Researcher: The target is a carrier domain-containing protein from Eubacteriales, possibly just one domain of it. Its site is a largely hydrophobic patch of helices and loops, edged by acidic residues.

The target sequence is MEKEQIVTKLTEVIHDVLPELDEVDMHANMVNEYGVNSVSLIRLLVAAESKFDISFTDYELALSDYDSFSDIAAVIAEKLA

The starting design, a 64-residue helical minibinder, is NRRRRSEAEERAARERYIRAARRLRDVLKKLEENPGDEELERELESLIEELLRREAALERARRQ

In silico complex, binder last:
């Protein structure tokens, strides 16, 4: 799956889980710019597991390991490779 | 020494947080398969509270 397709699909997932967000800068800090917290991160990751048919490890569930949504896209890309 | 002890405390707090995150993930996946299940919804609320508690403990351990 191409990186552009991953970003497009992840953007759809973000809007499904966080419908209050408008235009999303995938490189912006999720916590500071969009108020993402640990609960909303895990909801997002679970939805991404279903959308991409992948599994996140226990270590990949920690909010502190991500700055931006693009960091999540990079992890998804590694799993699909 | 204090640095080694603080690192051990952070590691333990992180492990507890990760376990809470996995439990929350597991309930969320079950809810995808069983939308509206009242027992799962109650479990979800309890696990959210636990996750937030573990997150606060992890933040405290990191500041030490």
């Amino acid at each position: 799956m191409e990186k552009e397709q991953i970003v497009t699909k992840l953007t759809e997932v973000i809007h499904d889980v966080l419908p209050e967000l408008d235009e999303v800068d995938m490189h912006a800090n999720m916590v500071n710019e969009y108020g993402v917290n640990s609960v909303s991160l895990i909801r997002l990751l679970v939805a991404a597991e279903s959308k991409f048919d992948i599994s996140f490890t226990d270590y990949e569930l920690a909010l502190s390991d991500y700055d931006s949504f693009s960091d999540i896209a990079a992890v998804i890309a590694e799993k699909l490779a | 020494n204090r640095r080694r002890r603080s690192e051990a405390e952070e590691r333990a707090a992180r492990e507890r947080y990760i376990r809470a995150a996995r439990r929350l993930r597991d309930v969320l996946k079950k809810l995808e398969e069983n939308p509206g299940d009242e027992e799962l919804e109650r479990e979800l609320e309890s696990l959210i509270e636990e996750l937030l508690r573990r997150e606060a403990a992890l933040e405290r351990a990191r500041r030490q």

Modeller: All structures and binding effects here are computed by a model, not measured. The binder's first helix lies across target Ile42, Val46 and Leu61, while its second meets target Ser38 and Val39. Each mutant is compared with the baseline, the best design so far, and mutations always refer to the binder.

Researcher: What do Arg14Lys, Arg22Lys and Lys29Arg do together?

Modeller: The original residues form salt bridges with target Asp65, Asp58 and Glu49, respectively. The mutant is predicted to be neutral, so the baseline stays. Lys14 and Arg29 keep their bridges, while Lys22 only rests against Asp58. Preserving the positive charges probably limits the effect.

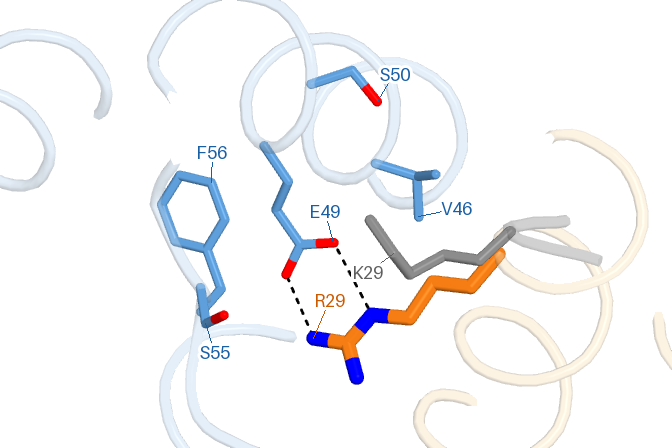
Lys29Arg near target Val46 and Glu49, with the old side chain gray, the new one orange and target residues blue. The close-ups each come from a single predicted structure, whose polar contacts are dashed; some don't hold up in repeat predictions, and the text doesn't count them.

Researcher: And Arg14His, Leu24Phe and Arg62Trp?

Modeller: Arg14 pairs with target Asp65, Leu24 sits on Ile42, and Arg62 grazes Ser64. This mutant ranks lower. Phe24 spreads onto target Val39 and Arg43, but neither His14 nor Trp62 holds a contact. Histidine is shorter and mostly uncharged, so the lost salt bridge may outweigh the added packing.

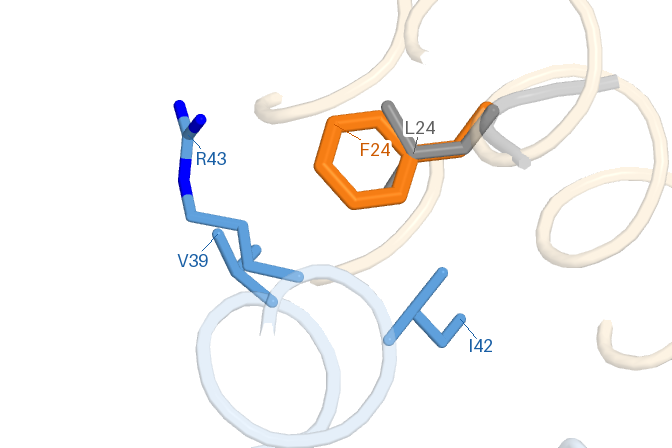
Leu24Phe beside target Val39, Ile42 and Arg43.

Researcher: What about Tyr17Asp with Arg22Val?

Modeller: Tyr17 hydrogen-bonds to target Ser38 and packs against it and Ala62, while Arg22 bridges to Asp58. Predicted affinity is far lower. Val22 touches target Asp58 and Leu61, but Asp17 has no lasting partner. Trading a broad ring for a short acid near an acidic surface is a plausible cause.

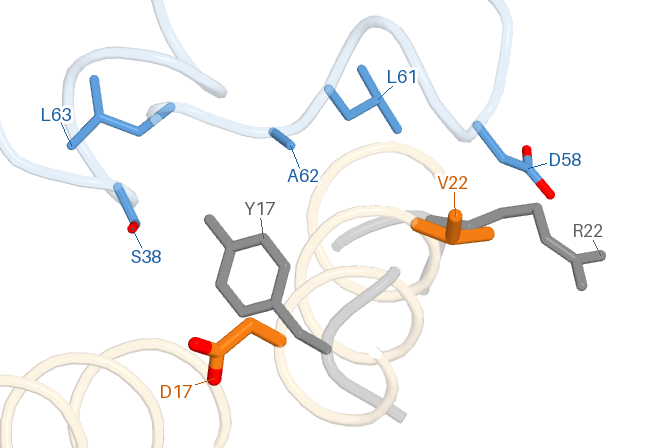
Tyr17Asp and Arg22Val near target Ser38, Asp58 and Ala62.

Researcher: How do Arg25Asp, Leu51Met and Glu55Arg fare?

Modeller: Arg25 lies over target Val46 and Leu61 and pairs with Glu49. Leu51 contacts target Ser38, Val39 and Ile42, and Glu55 hydrogen-bonds to Ser38. The set is predicted to impair binding severely, and no reliable bound arrangement emerges. Asp25 might repel target Glu49, but there are no contacts to confirm that.

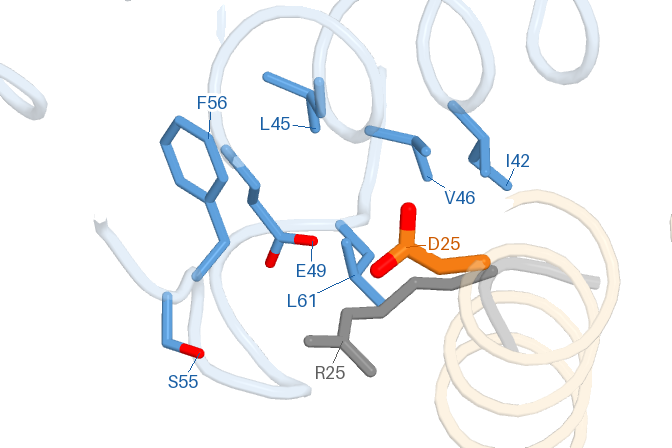
Arg25Asp, laid onto the baseline's pose, near target Val46, Glu49 and Leu61.

Researcher: Suppose we make Arg22Thr, Arg25Ser and Arg62Asn.

Modeller: Arg22 and Arg25 pair with target Asp58 and Glu49, and Arg62 brushes Ser64. The ranking is essentially unchanged. Thr22 hydrogen-bonds to Asp58, Ser25 hardly reaches the target, and Asn62 has no stable contact. Binder Arg14 and Tyr17 now pack against target Leu63, which may compensate. Those two salt bridges appear dispensable here.

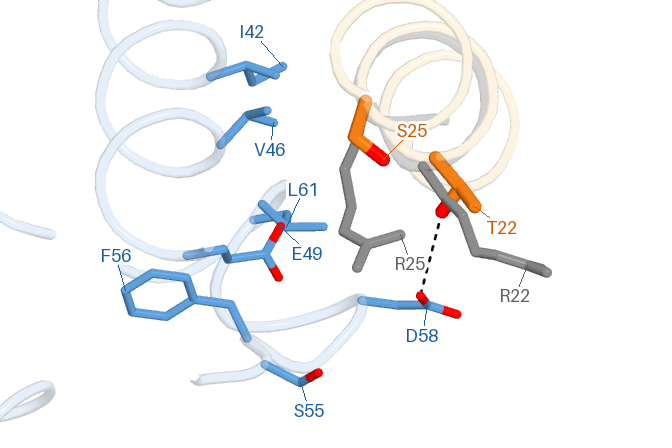
Arg22Thr and Arg25Ser near target Glu49, Asp58 and Leu61.

Researcher: What happens with Ile18Val and Arg22Asn?

Modeller: Ile18 leans on target Asp58 and Tyr59, and Arg22 also engages Asp58. The pair is predicted to be deleterious. Asn22 hydrogen-bonds to Asp58, but the shorter Val18 loses Tyr59. Since a similar bond from Thr22 is tolerated, reduced hydrophobic bulk at 18 is the likelier cause.

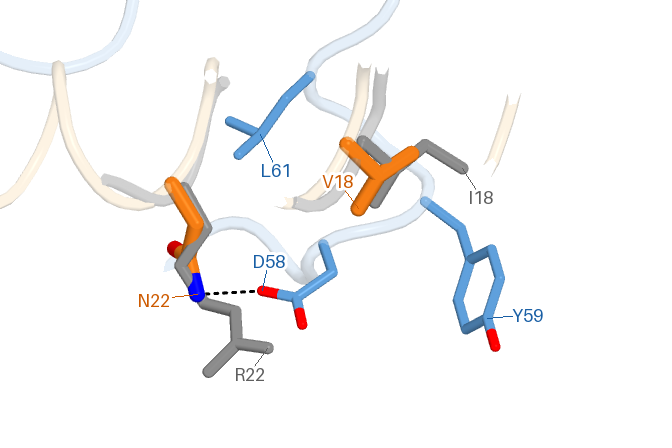
Ile18Val and Arg22Asn beside target Asp58 and Tyr59.

Researcher: And Tyr17Gln with Lys29Phe?

Modeller: Tyr17 covers target Ser38 and Ala62, while Lys29 crosses Val46 and pairs with Glu49. This one ranks much lower. Gln17 only skims Ala62, and Phe29 only skims Val46. Glutamine apparently cannot replace the ring's packing, and phenylalanine cannot form a salt bridge, so both may contribute.

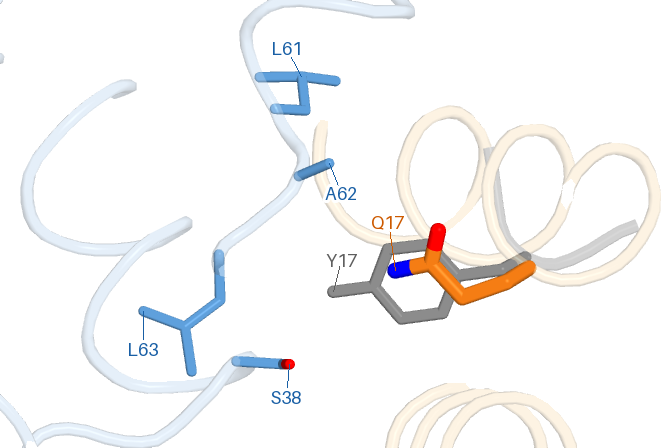
Tyr17Gln near target Ser38 and Ala62.

Researcher: What is the effect of Ile18Leu and Glu32Gln?

Modeller: Ile18 touches target Asp58 and Tyr59, and Glu32 hydrogen-bonds to Ser50. Predicted affinity is about the same, leaving the baseline in place. Leu18 keeps Tyr59 and exchanges Asp58 for Ala62. Gln32 retains the bond to Ser50, which suggests that it needs a polar group but no charge.

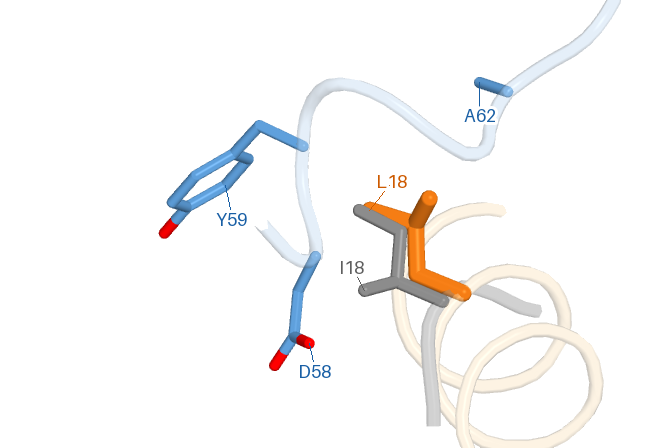
Ile18Leu beside target Asp58, Tyr59 and Ala62.

Researcher: How about Tyr17Leu and Leu24Tyr?

Modeller: Tyr17 lies against target Ser38 and Ala62, and Leu24 against Ile42. Together the mutations are predicted to impair binding. Tyr24 adds packing with target Val39 and Arg43 and a hydrogen bond to the Val39 backbone, but Leu17 makes only glancing contact with Ala62 and Leu63. Hydrophobicity alone seems insufficient at 17.

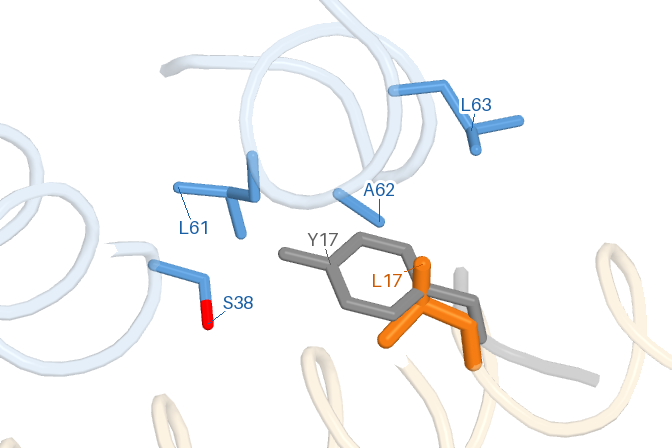
Tyr17Leu near target Ser38, Ala62 and Leu63.

Researcher: What if Ile18Leu is paired with Ile48Ser?

Modeller: Ile18 contacts target Asp58 and Tyr59, while Ile48, on the second helix, rests on Val39. The mutant ranks higher, and both mutations enter the baseline. Leu18 meets target Tyr59 and Ala62, and Ser48 still touches Val39. Binder Tyr17 gains a bond to the target's Leu63 backbone, and binder Ala21 and Leu24 reach Ile42 and Val39, respectively. Those gains also appear in the neutral Ile18Leu mutant, so they don't explain the improvement. Ser48 may matter, but it never appears as a single mutation.

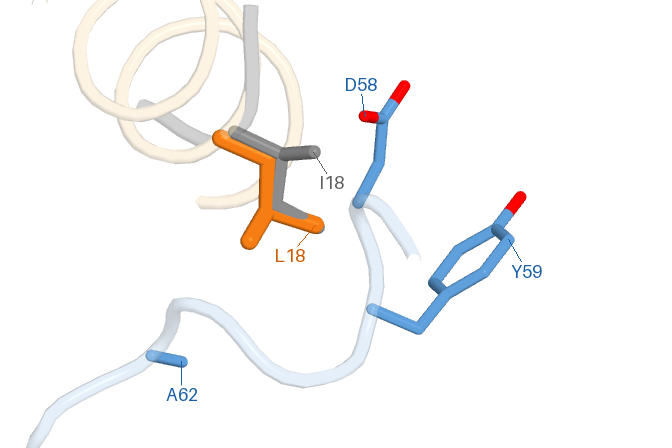
Ile18Leu with target Asp58, Tyr59 and Ala62.

Researcher: From that baseline, what do Arg14Val, Ala21Met and Leu44Trp do?

Modeller: Arg14 bridges to target Asp65, Ala21 sits against Ile42 and Leu61, and Leu44 grazes Arg43. Predicted affinity is lower. Met21 extends to target Ser38 and Leu41, and Trp44 packs against Val39 and Arg43. However, Val14 loses the bridge, and binder Leu24, Arg25 and Leu28 lose some packing. The larger side chains may hold their neighbours off the surface.

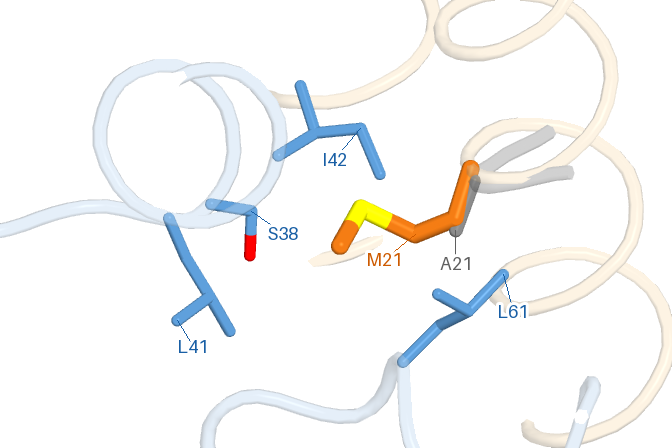
Ala21Met among target Ser38, Leu41, Ile42 and Leu61.

Researcher: And Leu28Gln, Ser48Met and Leu52Val?

Modeller: Leu28 spans target Ile42, Arg43 and Val46. Ser48 touches target Val39, and Leu52 touches Asn37 and Val39. The combination is predicted to be strongly deleterious. Met48 keeps Val39, but Gln28 loses Ile42 and Val52 scarcely reaches Val39. A polar amide and a shortened side chain probably leave this hydrophobic patch poorly covered.

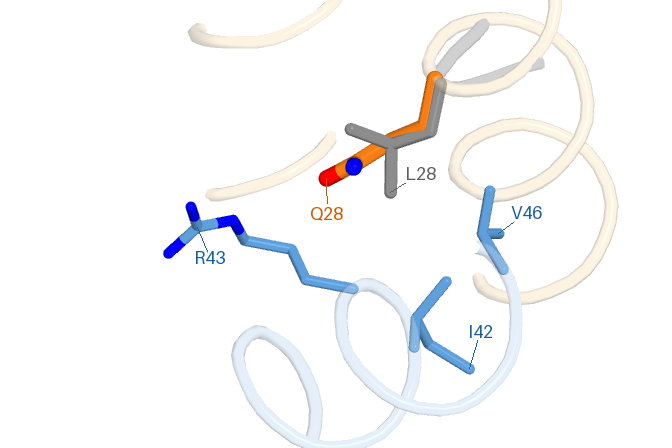
Leu28Gln beside target Ile42, Arg43 and Val46.

Researcher: What about Arg14Lys, Arg25Gln and Arg54Lys?

Modeller: Arg14 pairs with target Asp65, Arg25 contacts Val46, Leu61 and Glu49, and Arg54 has no regular partner. The mutant ranks level with the baseline, which stays. Lys14 keeps the bridge and Lys54 remains free. Gln25 preserves the packing and hydrogen-bonds to target Glu49 and the Phe56 backbone, apparently an adequate substitute for charge.

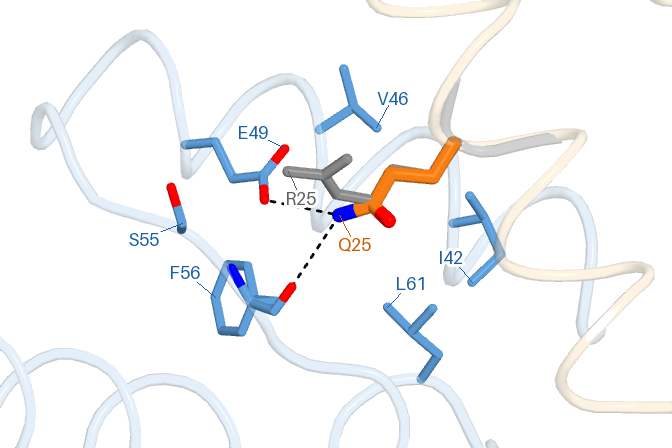
Arg25Gln near target Val46, Glu49, Phe56 and Leu61.

Researcher: How do Leu18Tyr, Leu24Arg and Glu55Thr compare?

Modeller: Leu18 packs against target Tyr59 and Ala62, Leu24 covers Val39 and Ile42, and Glu55 hydrogen-bonds to the side chain and backbone of Ser38. The mutant ranks far lower, and its placement on the target is uncertain. Arg24 would put a charge on hydrophobic residues near target Arg43, and Tyr18 may crowd the loop, but both explanations are conjecture.

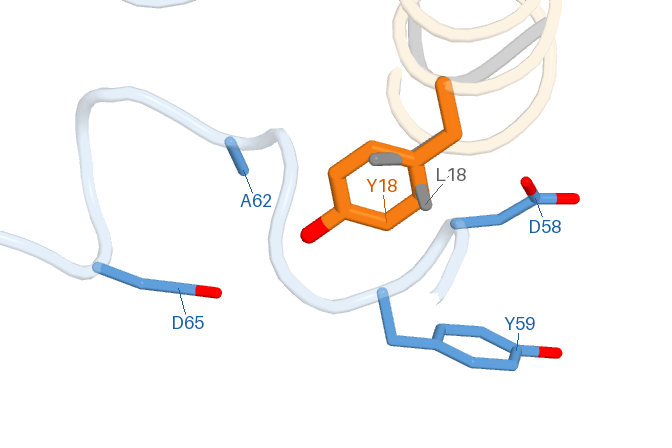
Leu18Tyr, laid onto the baseline's pose, near target Tyr59 and Ala62.

Researcher: What do Lys29Arg, Glu55Asn and Leu58His give?

Modeller: Lys29 contacts target Val46 and Glu49, Glu55 bonds to Ser38, and Leu58 has no consistent contact. They are predicted to improve binding, and all three join the baseline. Arg29 keeps the Glu49 bridge and adds a hydrogen bond to the target's Phe56 backbone. Asn55 packs against target Ser38, and His58 brushes Ser64. Binder Tyr17 gives up its Ser38 bond for packing and a backbone bond with target Leu61, which binder Leu18 now touches too. Closer engagement of that loop may help, but no single mutation can take credit, and Lys29Arg is also part of an earlier neutral mutant.

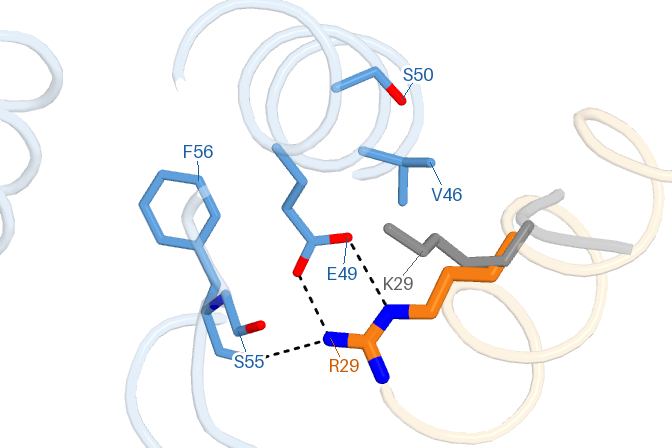
Lys29Arg near target Glu49 and Phe56.

Researcher: On that design, what about Arg14Pro, Ala21Leu and Leu44Phe?

Modeller: Arg14 holds target Asp65, Ala21 fits against Ile42 and Leu61, and Leu44 makes no persistent contact. Predicted affinity falls sharply. Leu21 adds target Ala62 and Phe44 reaches Val39 and Arg43, but the Asp65 bridge disappears and binder Tyr17 loses Leu61 and Ala62. Proline may distort the helix, and Leu21 may displace the tyrosine.

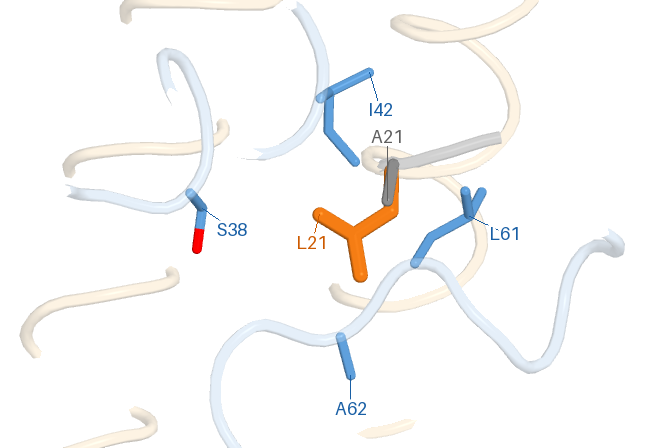
Ala21Leu among target Ile42, Leu61 and Ala62.

Researcher: And Arg25Lys, Arg29Lys and Glu32Gln?

Modeller: Arg25 now pairs with target Asp58 and Arg29 with Glu49, both bond to the Phe56 backbone, and Glu32 bonds to Ser50. The mutations are predicted to be neutral and aren't kept. Both lysines pair with Glu49, Lys25 retains its packing and the Phe56 bond, and Gln32 holds Ser50. This polar edge seems to accept similar chemistry readily.

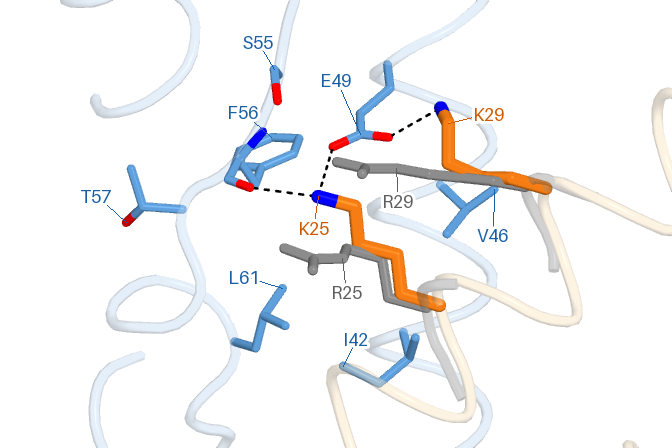
Arg25Lys and Arg29Lys near target Glu49 and Phe56.

Researcher: What happens with Ser48Asn, Leu51Ile and Asn55Ala?

Modeller: Ser48 touches target Val39, Asn55 touches Ser38, and Leu51 touches both. The mutant ranks below the baseline. Asn48 and Ile51 keep those partners, but Ala55 hardly meets Ser38. Binder Tyr17, Ala21 and Leu24 also lose contacts, suggesting that changes on the second helix affect how the first one sits.

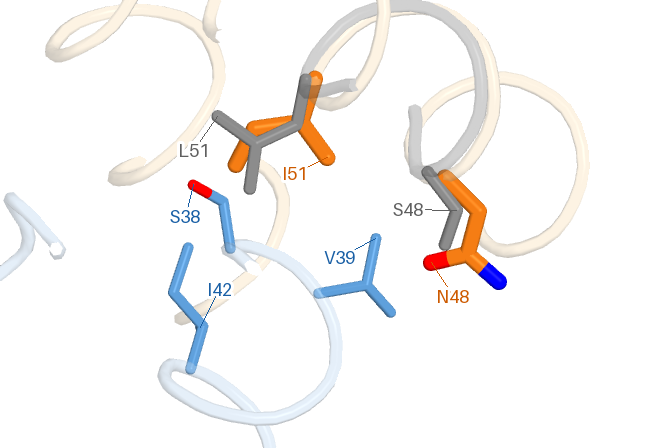
Ser48Asn and Leu51Ile beside target Ser38 and Val39.

Researcher: How do Tyr17Ala, Ala21Thr and Leu24Tyr fare?

Modeller: Tyr17 packs against target Ser38, Leu61 and Ala62 and bonds to the backbone of Leu61 and Leu63. Ala21 meets target Ile42 and Leu61, and Leu24 meets Val39 and Ile42. Predicted affinity is much lower. Thr21 keeps its partners and Tyr24 adds target Arg43, but Ala17 loses all steady contact and binder Leu18 loses Leu61 and Ala62. The missing ring is the likeliest cause.

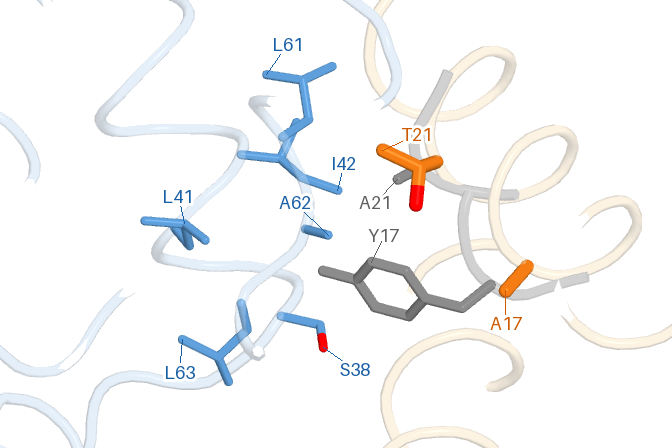
Tyr17Ala and Ala21Thr near target Ser38, Ile42, Leu61 and Ala62.

Researcher: Which design is best overall?

Modeller: The one carrying Ile18Leu, Lys29Arg, Ile48Ser, Glu55Asn and Leu58His. It ranks higher than the start and has a confidently predicted interface.

Its sequence is NRRRRSEAEERAARERYLRAARRLRDVLRKLEENPGDEELERELESLSEELLRRNAAHERARRQ

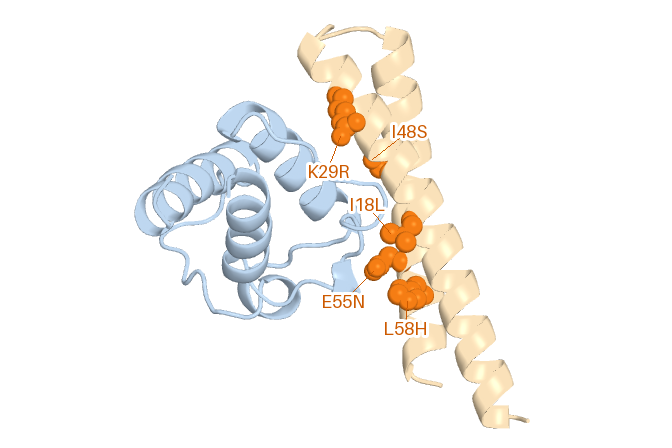
The final complex, with the target pale blue, the binder pale orange and side chains that differ from the start as orange spheres.

Researcher: So what does this target want from a binder?

Modeller: The predictions favor Tyr17 against the target loop from Leu61 to Leu63, with leucine or isoleucine at 18 and a small alanine at 21. They favor binder leucines at 24, 28, 51 and 52 over the patch around target Val39, Ile42 and Val46, with Ser48 and Asn55 alongside. At the edges, they favor arginine or lysine at 14 and 29, facing target Asp65 and Glu49, and glutamate or glutamine at 32 for Ser50. Binder positions 22 and 25 tolerate some uncharged polar residues.

Mutants that replace Tyr17, remove the charge at 14, enlarge 21 or 24, or put an acid at 25 or a polar residue at 28 all rank lower. The predictions argue for avoiding these changes, even where they add contacts, though each occurs alongside other mutations and its own share is an inference.